# Shaping a minibinder for the acetyltransferase YjcF

The surface we are looking at is made largely of loops, with a histidine from a helix and the end of a strand alongside. It belongs to YjcF, a bacterial acetyltransferase of the GNAT family, and a 74-residue minibinder covers it with its first and third helices.

Target sequence: MKKTSNKSASLTQPTPNVRSKAHYQVKQVRWDSSEAVAIRQVRIAVFVEEQNVPREEEFDAIDPHAYHVVAYDANGQPCGTGRLYPDPFHPEWARIGRMAVLRGARGTGCGAAVMRALLAEAWKQGFRTVVLSAQVHAIGFYQRFGFVPYGAHYLDVNIPHQSMKLVMTHKPDEA

Starting binder: MELTPEEARVEAAKRSIEEFLRWLRERGADDLAREVEREYRKILSALERGEITVDEFEEAIIDLFFESRRRFIR

In silico complex, binder last:
């Protein structure tokens, strides 16, 4: 069976680059469970293989403590992930990190489904301020959720980053 | 003289746990803050004696923060 690019730019096709939702099931995955392989698969594909982060630097001591989610596509395949944890410098703030969506799932609502699940969990745990470090090219994605930039850009692993903050004044929408 | 990368990592970890101690004290968690400070001093002393690496120091500080914060909240 041959798999080719599933993104078609054909003028007769209604789907390429469209913003229509695909259906994603987002579930918590505990780091100490057999399902955590899904987290590792997505993060390796995005950060290690695409972005050239050394494998030994991708996983860290935060992972066993964080709340992780995985987005699964209609075929039950993992396609997105992210993690949520208290910010060590501001223990009353939640931090989101390791947001990753497989290339084939980008632009289809996968990242938004992951973000909604993490914000809902942050609210449930009592957080009202959420922070993250966005790659500069992704600032627009986070702005749609109400994150605003603060501080200057900075480099992390030679990639420009921007700190962003969301103050949640209302319970966030669940998926 | 500028800090080496490892020295900068150590200083960042120290600042994070010191901020956490302030955070606990501001909220009246003085018994827990004393426990956290005691554990932090043990970890720092082990680093200074060369008994643990900078990686092990960072991991221990991270574990101390999350485990102690979990005890503070419900």
């Amino acid at each position: 069976m041959k798999k080719t690019s599933n993104k078609s730019a054909s003028l007769t096709q209604p789907t390429p680059n469209v913003r229509s939702k695909a259906h994603y099931q987002v579930k918590q995955v505990r780091w100490d469970s057999s399902e955590a392989v899904a987290i590792r698969q997505v993060r390796i594909a995005v950060f290690v293989e695409e972005q050239n982060v050394p494998r030994e630097e991708e996983f860290d001591a935060i992972d066993p403590h964080a709340y992780h989610v995985v987005a699964y596509d209609a075929n039950g395949q993992p396609c997105g992930t992210g993690r949520l944890y208290p910010d060590p410098f501001h223990p009353e703030w939640a931090r989101i990190g390791r947001m990753a969506v497989l290339r084939g799932a980008r632009g289809t609502g996968c990242g938004a489904a992951v973000m909604r699940a993490l914000l809902a969990e942050a609210w449930k745990q009592g957080f009202r301020t959420v922070v993250l470090s966005a790659q500069v090219h992704a600032i627009g994605f986070y702005q749609r959720f109400g994150f605003v930039p603060y501080g200057a850009h900075y480099l992390d692993v030679n990639i420009p980053h921007q700190s962003m903050k969301l103050v949640m004044t209302h319970k966030p929408d669940e998926a | 003289m500028e800090l080496t990368p490892e020295e900068a990592r150590v200083e960042a970890a120290k600042r994070s746990i010191e901020e956490f101690l302030r955070w606990l004290r501001e909220r009246g968690a003085d018994d827990l803050a004393r426990e956290v400070e005691r554990e932090y001093r043990k970890i720092l002393s082990a680093l200074e004696r060369g008994e643990i690496t900078v990686d092990e120091f960072e991991e221990a500080i991270i574990d101390l923060f999350f485990e102690s914060r979990r005890r503070f909240i419900r």

Every structure and every effect on binding described here is a computational prediction, not a measurement. We compare each design with the best one so far, which we call the reference.

## F66M/R69A

We begin on the binder's third helix. Phe66 rests against the target's Ile62, His65, Tyr85 and Pro86. Arg69 lies along the target's Pro86, Pro91 and Phe127 and hydrogen-bonds to the Pro91 backbone.

The pair is predicted to be very harmful, and no reliable binding pose emerges. Losing a ring and a long side chain together probably removes too much packing, though we cannot divide the blame.

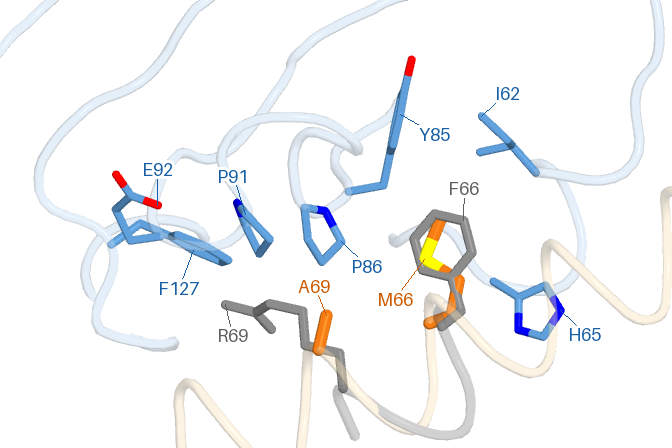
F66M/R69A near the target's His65, Pro86 and Pro91, with old side chains in gray, new ones in orange and target residues in blue. These views use one predicted model apiece and draw its polar contacts as dashes; the text follows the consensus of the predictions, so the two can differ.

## E19D/W23E

On the binder's first helix, Glu19 grazes the target's Phe89, while Trp23 contacts the target's Pro91 and Glu92 and hydrogen-bonds to the latter.

This design ranks far lower, again without a dependable pose. A plausible cause is the exchange of a broad ring for a negative charge beside the target's glutamate, although Asp19 may contribute.

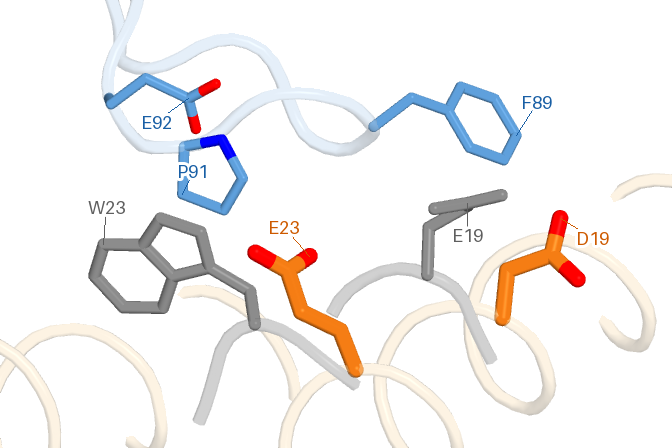
E19D/W23E with the target's Phe89, Pro91 and Glu92.

## A13N

The binder's Ala13, also on the first helix, makes no lasting contact with YjcF.

Asparagine here is predicted to be harmless, but no improvement. It doesn't engage the target either, which likely explains the indifference. We keep the starting design.

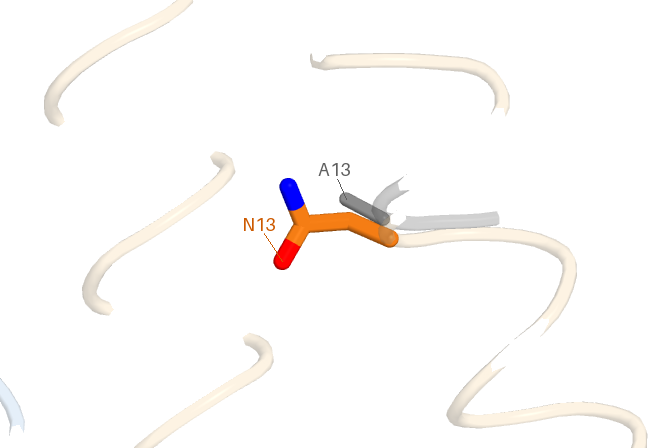
A13N, with no target residue close enough to be drawn.

## S16T

One turn along, the binder's Ser16 sits against the target's Phe89. Threonine adds a methyl group.

The result is a predicted loss. Thr16 only brushes the target's Pro88 and Phe89, and the binder's Phe65 loses contact with the target's Asp87. Perhaps the branched side chain keeps this loop from settling closely.

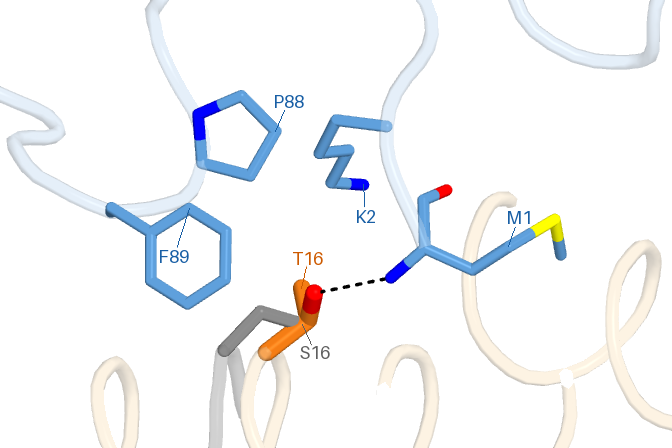
S16T with the target's Pro88 and Phe89.

## E59D/F65L

Back on the third helix, the binder's Glu59 touches the target's Ala61, and its Phe65 spreads across the target's Pro86, Asp87, Pro88 and Pro91.

These mutations are predicted to weaken binding. Asp59 still reaches Ala61, but Leu65 barely meets Pro88, and the binder's Arg69 stops packing against Pro91. Suspicion falls on the leucine, since prolines stack well against flat aromatic faces.

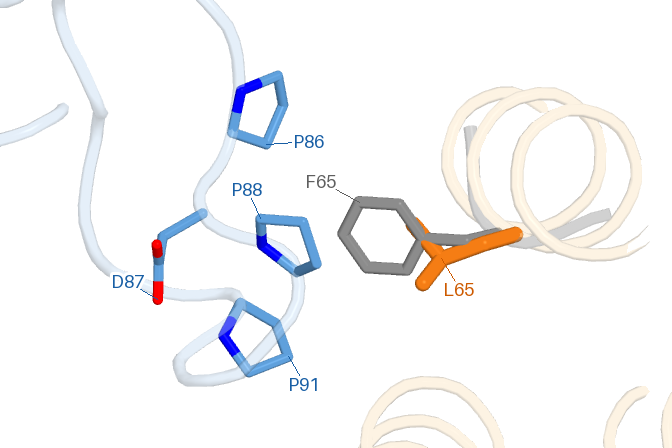
F65L with the target's Pro86, Asp87, Pro88 and Pro91.

## E19R/F66A

Now the binder's Glu19, at the edge of the target's Phe89, reverses its charge. Its Phe66 gives up the ring that meets the target's Ile62, His65, Tyr85 and Pro86.

We get a large predicted loss and no trustworthy pose. The gap left by the ring is the likelier cause, but the arginine is not tested separately.

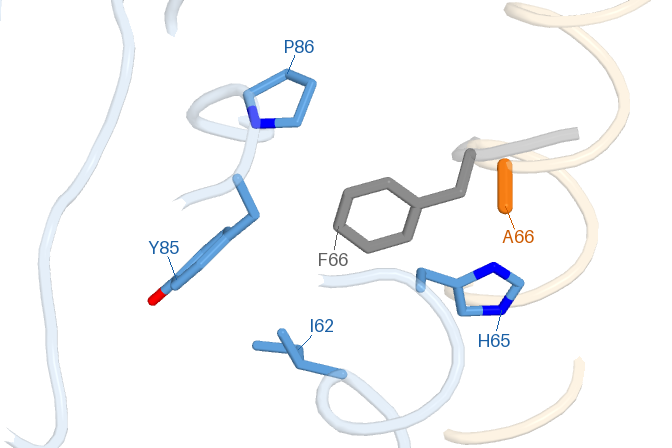
F66A, laid onto the earlier design's pose, with the target's Ile62, His65, Tyr85 and Pro86.

## R69Y

Here only the binder's Arg69 changes. Recall that it touches the target's Pro86, Pro91 and Phe127, with a hydrogen bond to the Pro91 backbone.

Tyrosine is predicted to be helpful, and this design becomes the reference. Tyr69 packs against both prolines, without the hydrogen bond or the Phe127 contact. A rigid ring presumably suits these prolines well enough to outweigh what is lost.

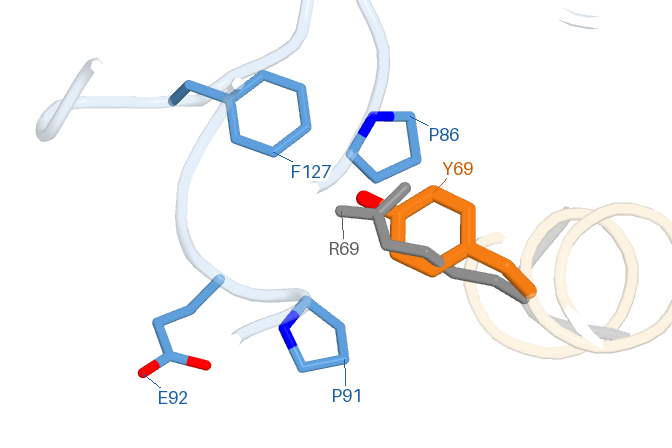
R69Y with the target's Pro86, Pro91, Glu92 and Phe127.

## P5L/F66L

With Tyr69 in place, two binder residues become leucine: Pro5, which has no stable target contact, and Phe66, which lies on the target's Ile62, His65, Tyr85 and Pro86.

This is expected to be a weaker binder. Leu5 stays clear of the target, and Leu66 keeps its predecessor's partners except Tyr85. The binder's Ile62 picks up the target's Pro88, but its Arg70 loses a hydrogen bond to the target's His65. Leucine may fill the site at 66 less well.

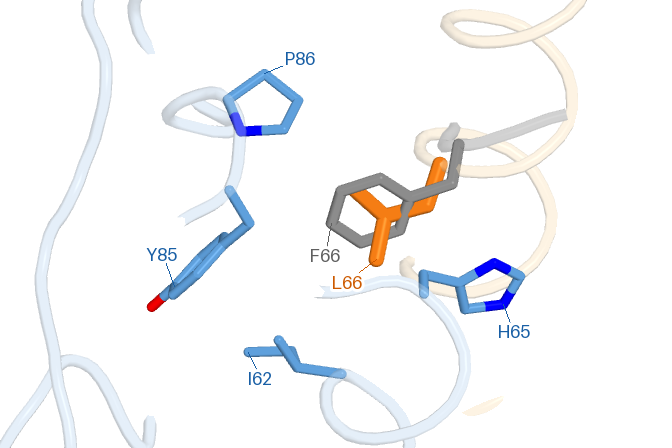
F66L, from the P5L/F66L design, with the target's Ile62, His65, Tyr85 and Pro86.

## F20S/R70N

The binder's Phe20 leans on the target's Pro91, and its Arg70 hydrogen-bonds to the target's His65. Both become smaller polar residues.

The design ranks lower. Neither replacement holds on to the target, probably because both are too short. This comparison alone cannot say which loss matters.

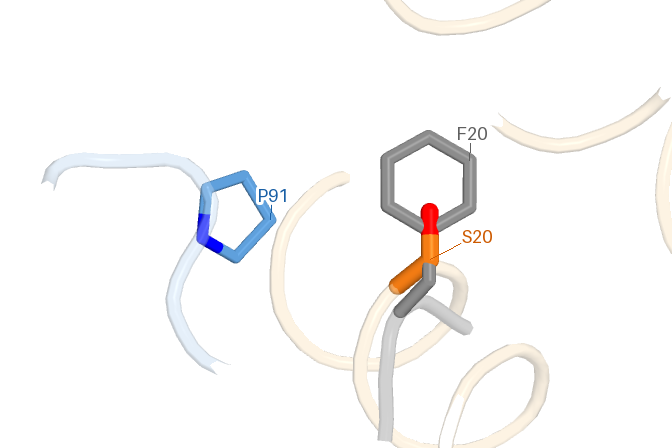
F20S with the target's Pro91.

## F66L

Now take the binder's Phe66 by itself, with its contacts to the target's Ile62, His65, Tyr85 and Pro86.

Leucine alone is predicted to be harmful. This time it keeps all those partners. The binder's Ile62 again gains the target's Pro88, while its Arg15 loses the target's Phe89. The contacts offer no clear explanation, but touching the same residues need not mean fitting them as well as a ring does.

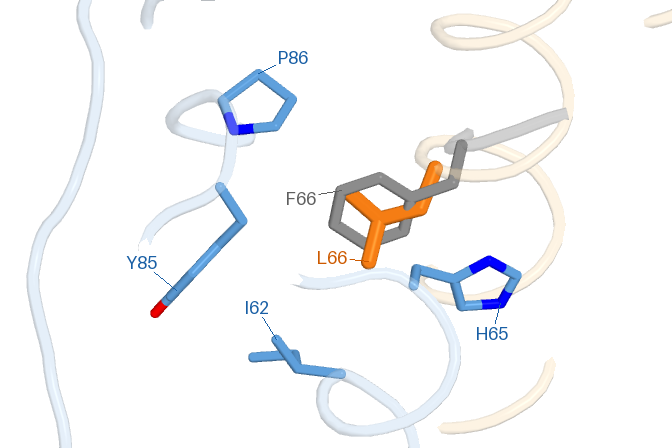
F66L with the target's Ile62, His65, Tyr85 and Pro86.

## F20S/E59D

This design recombines mutations we have seen, at the binder's Phe20, against the target's Pro91, and its Glu59, against the target's Ala61.

The ranking hardly moves, so the reference stays. Ser20 skims the target's Pro88 and Pro91, and Asp59 retains Ala61. Both mutations seem tolerable, which points toward R70N and F65L as the costly halves of the earlier pairs.

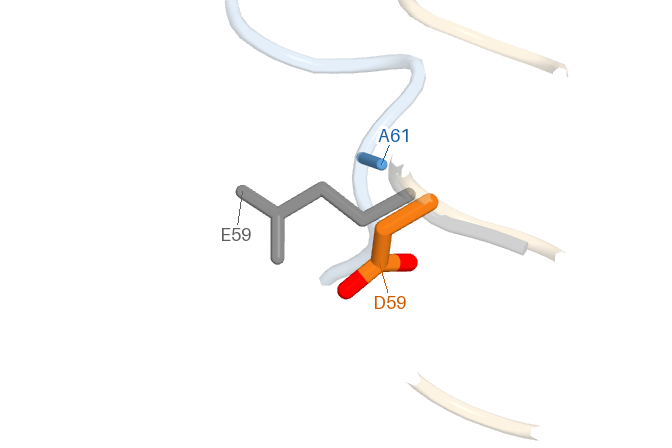
E59D with the target's Ala61.

## M1H/F65W

The binder's Met1 has no persistent contact with the target. Its Phe65, in the current reference, covers the target's Pro86, Pro88 and Pro91.

Together the mutations are predicted to strengthen binding, and we carry both forward. His1 stays uninvolved. Trp65 keeps the prolines, adds the target's Met1 and Asp87, and hydrogen-bonds to the Pro88 backbone, while the binder's Phe20 leaves Pro91. The larger ring with its NH donor is the probable source of the gain, though it is not tested alone.

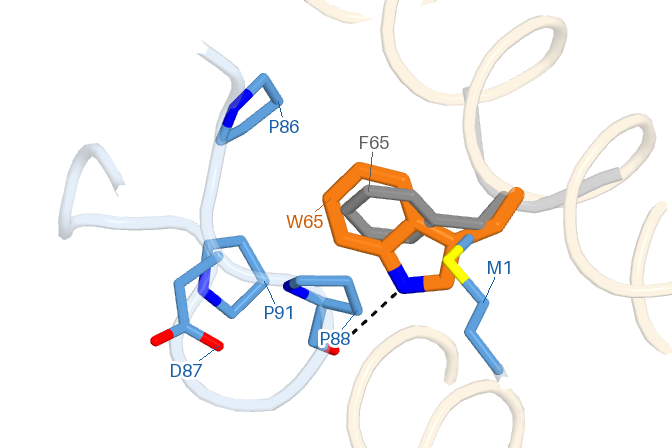
F65W with the target's Met1, Pro86, Asp87, Pro88 and Pro91.

## Y69A/R70Y

Here the tyrosine effectively moves one position along the binder. Tyr69 currently packs on the target's Pro86, and Arg70 hydrogen-bonds to the target's His65.

The predicted loss is large. Ala69 still touches Pro86, while Tyr70 contacts it too and bonds to the His65 backbone. The binder's Phe20, Asp63 and Ile73 gain packing, but its Ser16 loses the target's Phe89, its Glu59 loses the target's Ala61, and the Ile62 residues of the two chains separate. The binder seems to shift, so a ring at 70 apparently cannot stand in for one at 69.

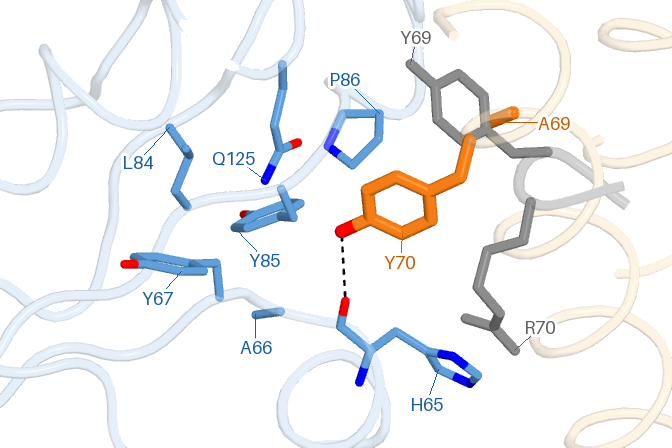
Y69A/R70Y with the target's His65, Tyr85 and Pro86.

## A12E/E18A/E19A/D63N

On the binder's first helix, Ala12 lightly touches the target's Met1 and Phe89, Glu18 has no regular partner, and Glu19 grazes Phe89. On the third, Asp63 hydrogen-bonds to the target's His65.

This combination ranks higher and becomes the reference. Glu12 forms a salt bridge with the target's Lys7, and both Glu12 and Ala19 pack against Phe89. Ala18 remains out of contact, and Asn63 preserves the hydrogen bond. The charge pair and a snugger setting for Phe89 could both help, but no single mutation can take the credit.

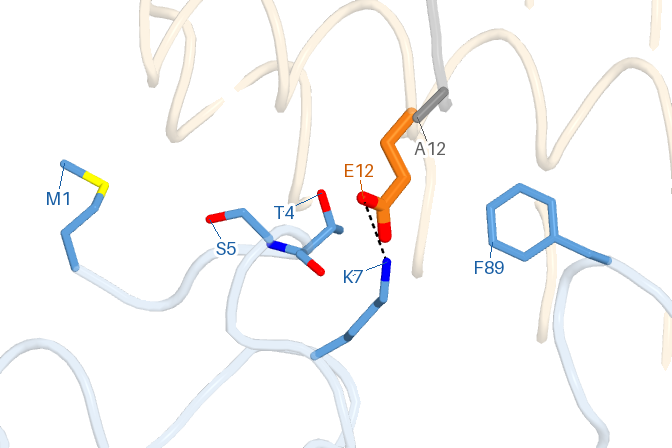
A12E with the target's Met1, Lys7 and Phe89.

## W23I/D55L/W65V/E67Y

The binder's Trp23 rests on the target's Pro91, and its Trp65 spans the target's Pro86, Asp87, Pro88 and Pro91, bonding to the Pro88 backbone. The binder's Asp55 makes no consistent contact, and its Glu67 just reaches the target's His65.

We expect a much weaker binder from this prediction, which yields no convincing pose. Stripping both tryptophans from the proline-rich loop is the likeliest cause, although the other mutations may play a part.

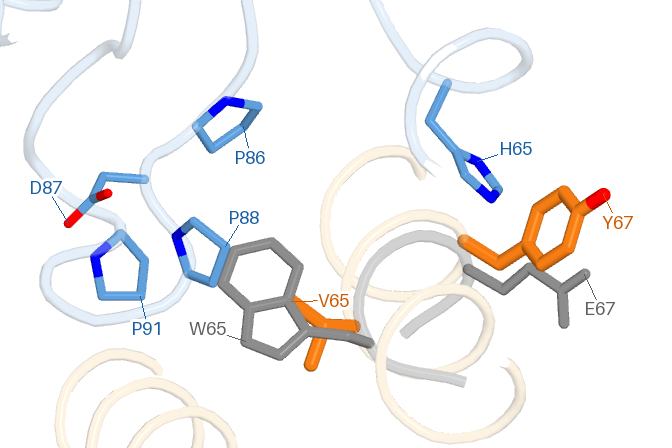
W65V/E67Y with the target's His65, Pro86, Pro88 and Pro91.

## E2V/R9K/E58T/I62T

The binder's Glu2 stays off the target, its Arg9 touches the target's Met1, and its Glu58 brushes the target's Lys2. Its Ile62 packs against the target's Ala61 and Ile62.

The set is predicted to be harmless, with no real gain, and we leave it behind. Val2, Lys9 and Thr58 make no sustained contacts, while Thr62 keeps both partners. Threonine's branched shape probably mimics isoleucine, and the lost contacts appear peripheral.

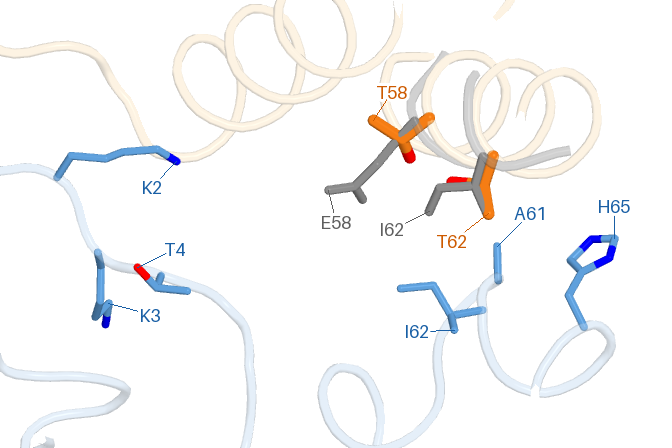
E58T/I62T with the target's Lys2, Ala61 and Ile62.

## Y69V

The binder's Tyr69, packed against the target's Pro86 and Pro91, becomes valine.

This single mutation is predicted to be very harmful. Val69 scarcely touches Pro86, and the binder's Phe20 returns to Pro91 without making up the difference. Being hydrophobic is apparently not enough: valine lacks the reach that arginine and tyrosine share.

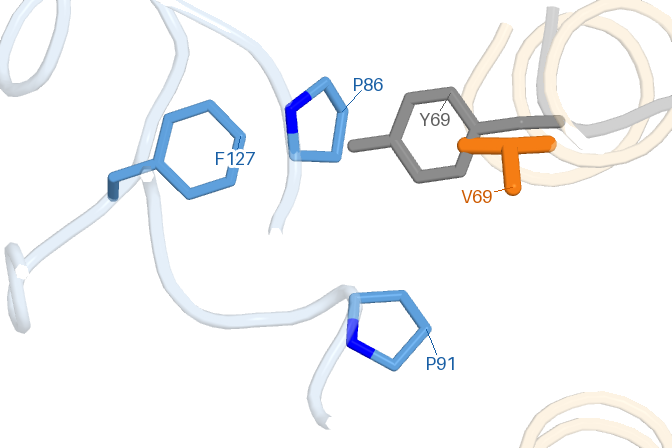
Y69V with the target's Pro86, Pro91 and Phe127.

## The resulting design

The best design carries M1H/A12E/E18A/E19A/D63N/F65W/R69Y. It ranks far higher than the start, and its interface is predicted with confidence.

Final binder: HELTPEEARVEEAKRSIAAFLRWLRERGADDLAREVEREYRKILSALERGEITVDEFEEAIINLWFESYRRFIR

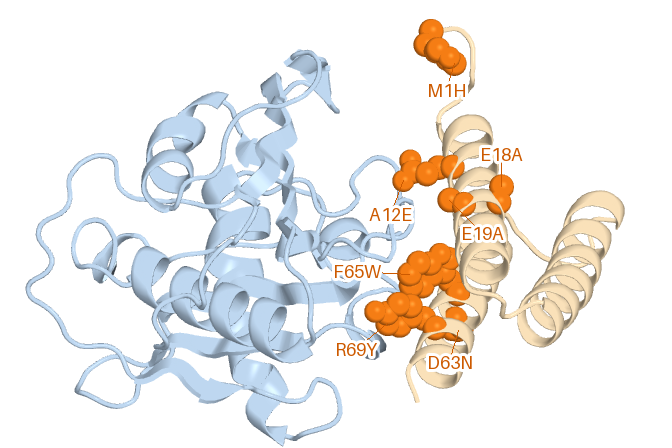
The final complex, with the target in pale blue, the binder in pale orange and side chains that differ from the start as orange spheres.

## What YjcF wants from a binder

Above all, the predictions favor aromatic rings on the binder's third helix. Trp65 covers the target's proline-rich loop and bonds to its backbone, Phe66 fits against the target's Ile62, His65, Tyr85 and Pro86, and Tyr69 reaches the target's Pro86 and Pro91. Beside them, the binder's Asn63 and Arg70 offer hydrogen bonds to the target's His65.

On the binder's first helix, the favored arrangement has small residues at 16 and 19 against the target's Phe89, Trp23 on its Pro91, and Glu12 paired with its Lys7. Apart from position 16, that evidence comes from combined mutations. Binder positions 13, 20, 59 and 62 appear more forgiving.

The predictions argue against replacing the rings at 65, 66 or 69 with smaller aliphatic side chains, against threonine at 16, and, less certainly, against an acid at 23 or a short residue at 70.